# Nanobody variants against mycoredoxin

The target was mycoredoxin from Micrococcales: MYDFSGDPALRAGPDHQLEENFVDFTPEIGTVTMFSTTWCGYCTRLKKQLDAQGIGYTEINIEEVEGTADLVEQLNGGNRTVPTVLFPDGTAATNPSAAEVKSRLAA

The starting nanobody, numbered sequentially along its chain, was: EVQLVESGGGVVQPGRSLRLSCAASGFTFSYYAMHWVRQAPGKGLEWIGNIYVGGGVNYNPSLKSLVTISRDDSTNTLYLQMNSLRAEDTAIYYCARLAMVTRPGGGSYWGKGTLVTVSS

The predicted pose of the binder on its target:
Amino acid sequence: MYDFSGDPALRAGPDHQLEENFVDFTPEIGTVTMFSTTWCGYCTRLKKQLDAQGIGYTEINIEEVEGTADLVEQLNGGNRTVPTVLFPDGTAATNPSAAEVKSRLAA
Amino acid sequence: EVQLVESGGGVVQPGRSLRLSCAASGFTFSYYAMHWVRQAPGKGLEWIGNIYVGGGVNYNPSLKSLVTISRDDSTNTLYLQMNSLRAEDTAIYYCARLAMVTRPGGGSYWGKGTLVTVSS
Repeated sequence: MYDFSGDPALRAGPDHQLEENFVDFTPEIGTVTMFSTTWCGYCTRLKKQLDAQGIGYTEINIEEVEGTADLVEQLNGGNRTVPTVLFPDGTAATNPSAAEVKSRLAA
Repeated sequence: EVQLVESGGGVVQPGRSLRLSCAASGFTFSYYAMHWVRQAPGKGLEWIGNIYVGGGVNYNPSLKSLVTISRDDSTNTLYLQMNSLRAEDTAIYYCARLAMVTRPGGGSYWGKGTLVTVSS
């Protein structure tokens, strides 16, 4: 199959519509990704503490984002406990304190 | 520019093993998590798993017993080892550096794919 531009046919990967379902949750350096649910008191508390310390995070609700409950289960070694915090190096912490998050980001 | 090139696909008999490779260039490979995704004929994309910079891996639970993902940062190469292959594992296999949720507007980068056909 020859593409519209006249270049030799190389598949440029899968259909663009399909690829939009796949993203990487790894946080930027100095920040974390926090997995949460809507009614999670520990999640709310941790967010307030991280805000107070000026630590950047992206919150992902595992009830709303497909596949993320399974990801949390793998990060936690078999459970879907939230909050679960993913660090830039790919390691995770289950229900960490803000002090623990700060310490691991400093390392 | 970012380039990802898969290789190692082909026709294999059921029950056999196959190792796929993904050669990466155009970016600092060791700084990124990398993913494998496959697409069987007439089906949508199925995420296989990822590997982080530190070597930690996550797998699609339905494929965990079939696959092992590894990386060699010294050769900028991502690997997918597949064992005990079945006809339903027939698919185009892609490696990818996926868009990061933390950087909206960034892009995903996919290889061209390598075809694996599991047939008697």

All structures and changes in binding were computed predictions, and none was confirmed by measurement.

Trial 1. The Y59W+L98G variant of the binder was predicted to lose affinity. In the starting design, our first parent, the backbone of Y59 in CDR2 hydrogen-bonded to target Q74, and L98 in CDR3 rested against target F22 and V23. The variant could not be placed reliably. Glycine probably left that hydrophobic patch uncovered, though either mutation could have been responsible.

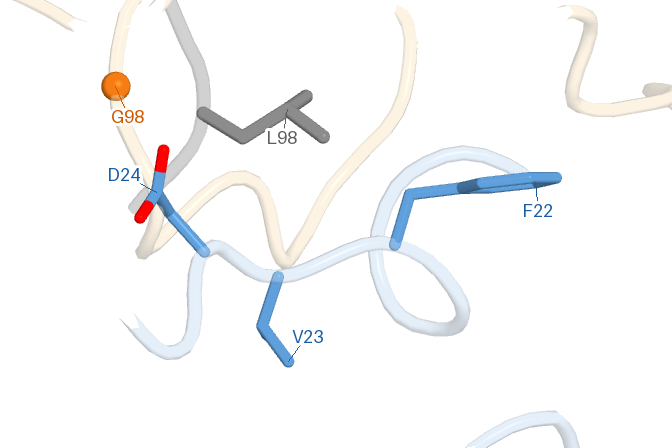
L98G overlaid on the parent's pose near target F22, V23 and D24, with the old side chain gray, the new one orange and target residues blue. These views use one predicted model apiece and draw its polar contacts as dashes; the description keeps to bonds found in a majority of the models.

Trial 2. When N58I was introduced, predicted binding improved. In CDR2, the asparagine had touched L71 and Q74 on a target helix; isoleucine kept both contacts and added L75. A nonpolar side chain plausibly made a better neighbor for the two leucines. This variant became the parent.

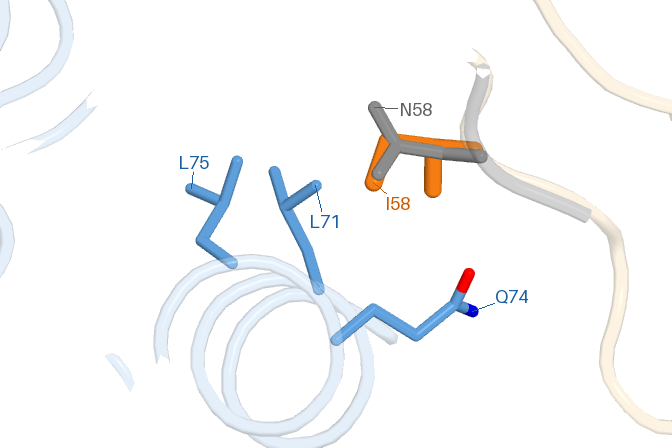
N58I beside target L71, Q74 and L75.

Trial 3. Given M100I+T102R, the variant was expected to fall short of the parent in binding. Both CDR3 residues had lain against target E28. Now I100 met target D24 and R102 met target T58, while binder K112 reached target A12. Leaving E28 may have been costly, and the new arginine formed no salt bridge in return.

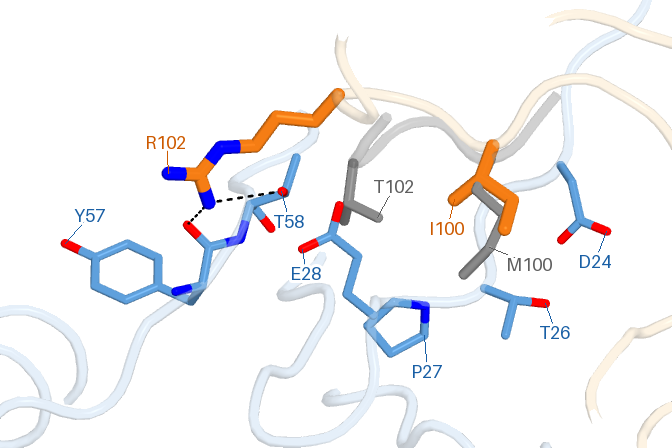
M100I+T102R among target D24, T26, E28 and T58.

Trial 4. For A99S+V101T, the computed strength of binding shrank sharply. Binder A99 and V101 had both made backbone hydrogen bonds with the backbone of target D24, and V101 had also contacted target F25. No dependable model of the new complex emerged. Threonine swaps one of valine's methyl groups for a hydroxyl, which may have suited the phenylalanine poorly.

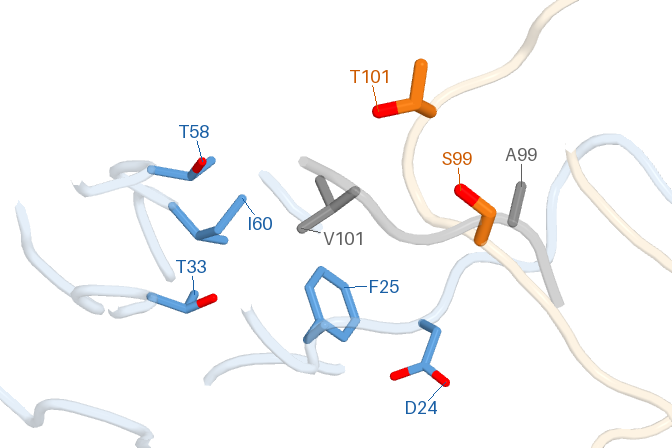
A99S+V101T overlaid on the parent's pose, near target D24, F25 and I60.

Trial 5. The predicted verdict on H35G+I58V was much weaker binding. In the parent, H35 in CDR1 hydrogen-bonded to target D24, and I58 covered target L71, Q74 and L75. The variant's position was uncertain, but glycine removed a hydrogen-bonding side chain and valine shortened a hydrophobic one, so both sites may have suffered.

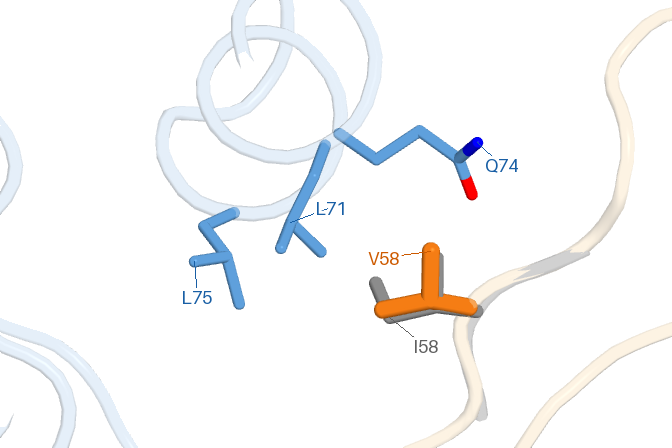
I58V overlaid on the parent's pose, beside target L71, Q74 and L75.

Trial 6. With A99S+M100P in place, the target was predicted to be engaged better than by the parent. Binder S99 kept the backbone bond with target D24, while P100 gave up methionine's contact with target E28 and only grazed D24. Elsewhere, binder V101 gained target V23, and binder K112 gained target A12. Proline may have stiffened the loop in a useful shape, although serine's share was not isolated. Both mutations were carried forward.

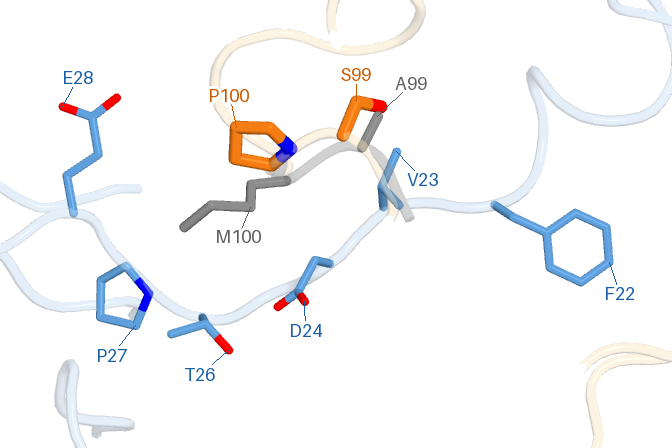
A99S+M100P along target F22, V23, D24 and E28.

Trial 7. The P100H variant was predicted to lose a great deal of affinity. Proline had scarcely met target D24, and the histidine variant had no trustworthy placement, so direct contacts did not explain the loss. Perhaps the loop missed proline's restraint, or the histidine ring fitted badly.

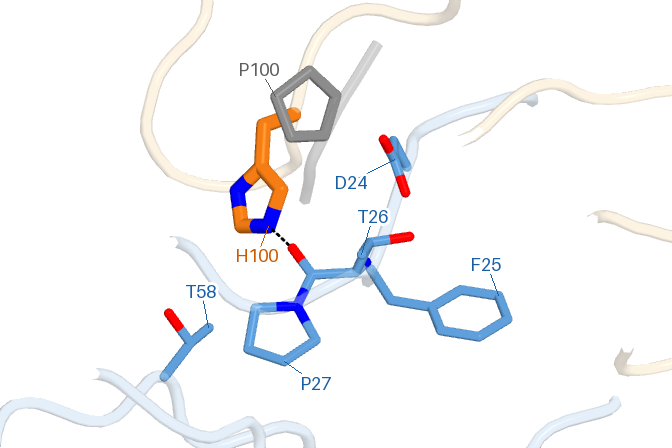
P100H near target D24, F25, T26 and P27.

Trial 8. When Y52R+P100A was introduced, modelled binding weakened greatly. Binder Y52 had leaned on target L86 and G90, and P100 had brushed target D24; their replacements could not be located with confidence. Putting a charge where an aromatic ring had covered a nonpolar surface was a plausible cost, as was loosening CDR3.

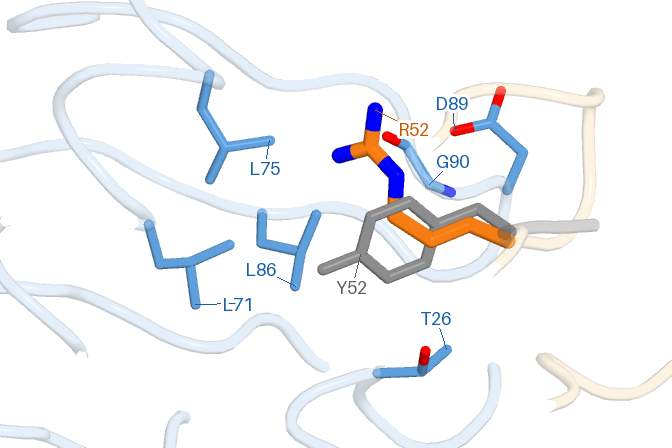
Y52R overlaid on the parent's pose, near target L86, D89 and G90.

Trial 9. Given I58Y+L98I, binding was expected to fall far short of the parent's. Binder I58 had fitted against target L71, Q74 and L75, and L98 against target F22 and V23. The variant gave no convincing arrangement. Tyrosine may have been too bulky for the helix surface, or isoleucine, which branches nearer the backbone, may have fitted leucine's site poorly.

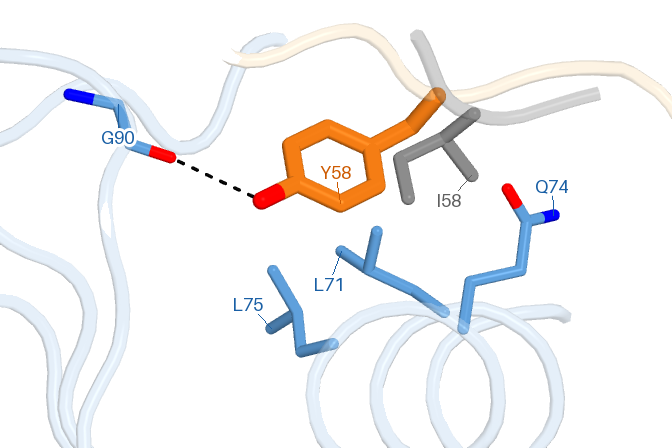
I58Y beside target L71, Q74, L75 and G90.

Trial 10. For Y59F+L98I, the predicted strength of binding shrank. The nanobody sat differently on the target: F59 had no consistent contact where Y59 had bonded to target Q74, and I98 kept target F22 but traded V23 for Y2 and F4. The old bond had used the binder's backbone, so its loss more likely reflected the shift than the missing hydroxyl itself.

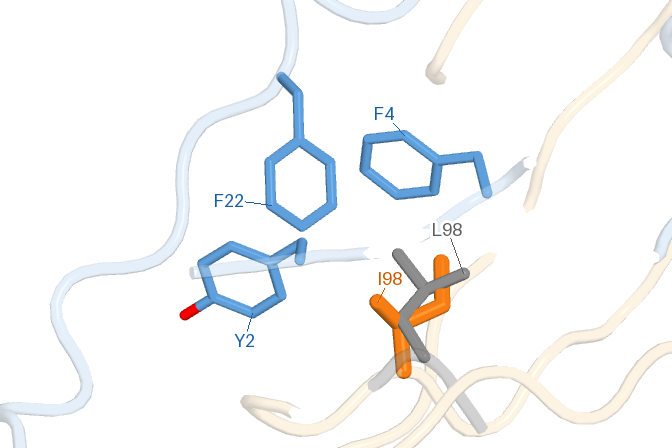
L98I with the parent overlaid on the new pose, near target Y2, F4 and F22.

Trial 11. The computed verdict on H35P+T102F was much poorer binding. Binder H35 had both touched and hydrogen-bonded to target D24, while T102 had only skimmed target E28 and T58. The new interface remained unresolved. Proline could not supply histidine's hydrogen bond and may have distorted the backbone, while phenylalanine may have crowded its neighbors.

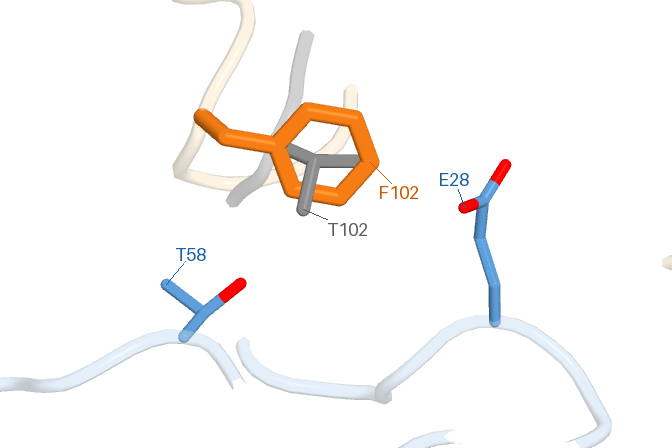
T102F beside target E28 and T58.

Trial 12. With G54Y in place, the target was predicted to be engaged less well than by the parent. This CDR2 glycine had formed a backbone-to-backbone hydrogen bond with target D89. Tyrosine lay against target G90 and T91 instead, and binder Y52 lost target L86. The added surface apparently did not repay the lost backbone bond.

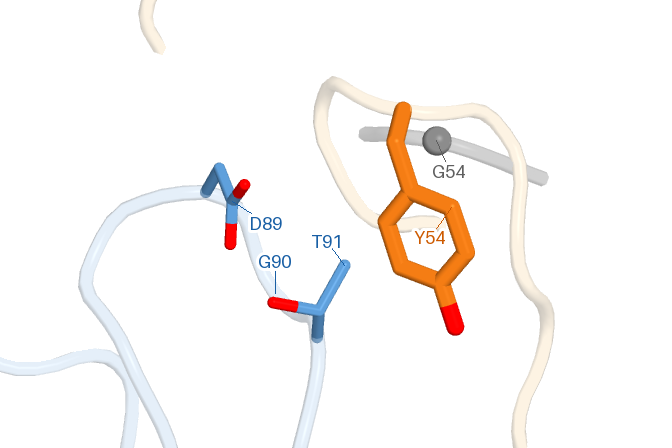
G54Y near target D89, G90 and T91.

Trial 13. The P100R+T102H variant was predicted to suffer a large loss of affinity. Both positions had made only glancing contacts. Now R100 touched target D24 and formed a salt bridge with E28, while H102 met target P27 and hydrogen-bonded to T33 and T58. Binder R103 and W110 gained contacts too. However, binder G54 lost its bond with target D89, and binder P61 and V101 parted from target D70 and V23, respectively. The local gains may have come at the expense of the wider fit.

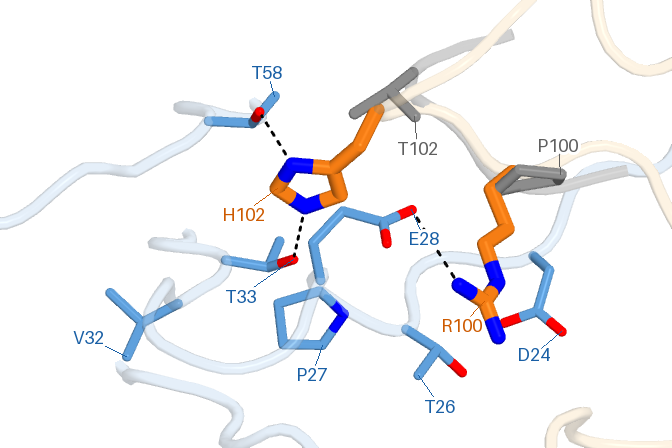
P100R+T102H among target D24, P27, E28, T33 and T58.

Trial 14. When A33S was introduced, predicted binding weakened. This CDR1 alanine had only just reached target D24 and T26, whereas serine hydrogen-bonded to T26. The contacts did not explain the decline, though a hydroxyl must shed water to enter an interface, and a new bond does not always repay that cost.

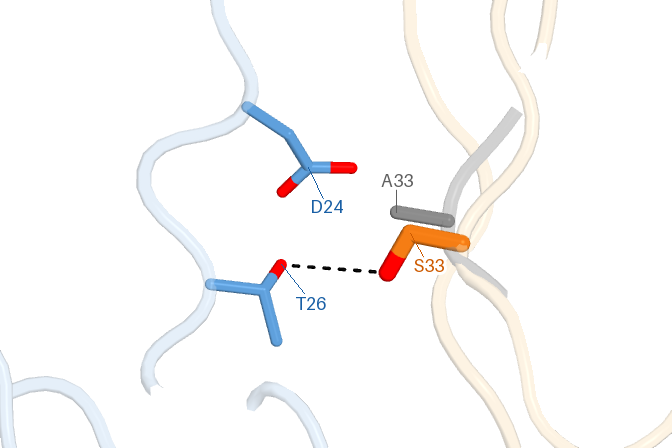
A33S beside target D24 and T26.

Trial 15. Given Y52H+Y59H, the variant was expected to trail the parent badly in binding. Binder Y52 had covered target L86 and G90, and the backbone of Y59 had bonded to target Q74. Neither histidine could be placed securely. A smaller, more polar ring at 52 may have covered its patch less well, but the two effects were not separated.

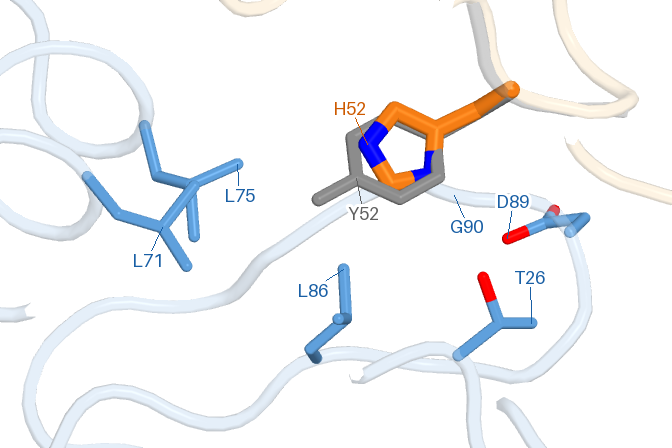
Y52H overlaid on the parent's pose, near target L86, D89 and G90.

Trial 16. For G54S+P100R, the predicted strength of binding grew. Binder S54 kept glycine's backbone bond with target D89 and added another from its side chain to that residue's backbone. Where proline had grazed target D24, R100 lay along target T26, hydrogen-bonded to the backbone of P27 and formed a salt bridge with E28. Binder Y52 lost target L86, evidently a tolerable loss here. Either mutation, or both, could have driven the gain, and both were kept.

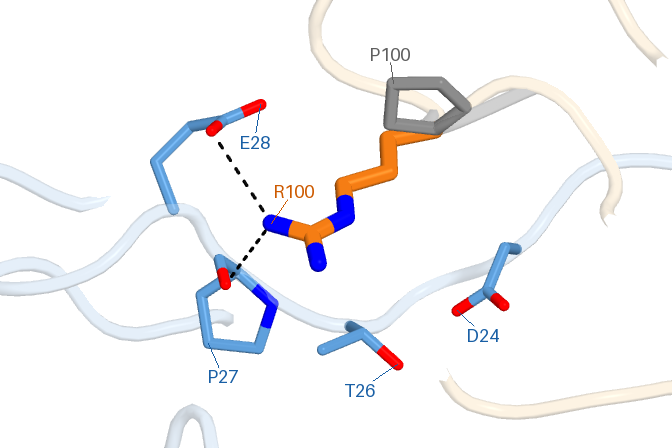
P100R beside target D24, T26, P27 and E28.

The best design overall came from trial 16. It differed from the start by G54S+N58I+A99S+M100R and was predicted to bind far better, with a confidently modelled interface. Its sequence was: EVQLVESGGGVVQPGRSLRLSCAASGFTFSYYAMHWVRQAPGKGLEWIGNIYVSGGVIYNPSLKSLVTISRDDSTNTLYLQMNSLRAEDTAIYYCARLSRVTRPGGGSYWGKGTLVTVSS

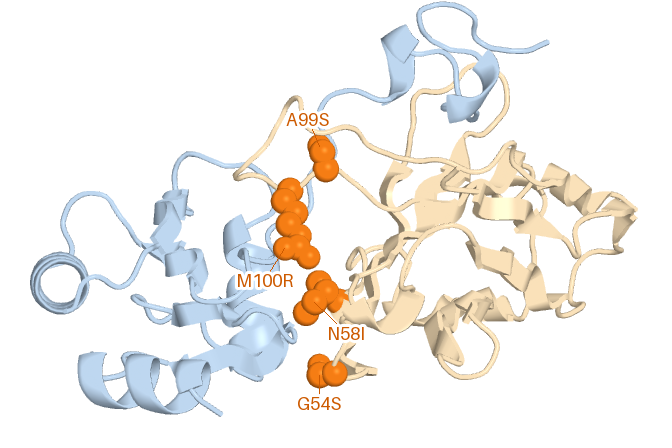
The final complex, with the target pale blue, the binder pale orange and the side chains that differ from the start as orange spheres.

So what did this target want? The predictions favored a CDR3 running along the target loop from F22 to E28, with binder positions 99 and 101 paired to the backbone of D24. Hydrophobic L98 and V101 covered target F22, V23, F25 and I60, and binder H35 hydrogen-bonded to D24. In the best design, arginines at 100 and 103 met the negative charge of target E28, with a small threonine at 102. Framework V37, L45 and W47 also surrounded target F22, though they were never varied.

In CDR2, the predictions favored isoleucine at 58 against the target's helical leucines, the one gain traced to a single mutation. They also favored keeping tyrosine at 52 and 59, and a small residue at 54 that preserved the backbone bond with target D89.

They disfavored tyrosine at binder position 54, histidine at 100 and serine at 33, each tested alone. On the less direct evidence of paired mutations, they also disfavored replacing binder H35 or L98, making 101 polar, or enlarging 102. Extra hydrogen bonds and salt bridges were no guarantee of better predicted binding, particularly when existing backbone bonds were lost in exchange.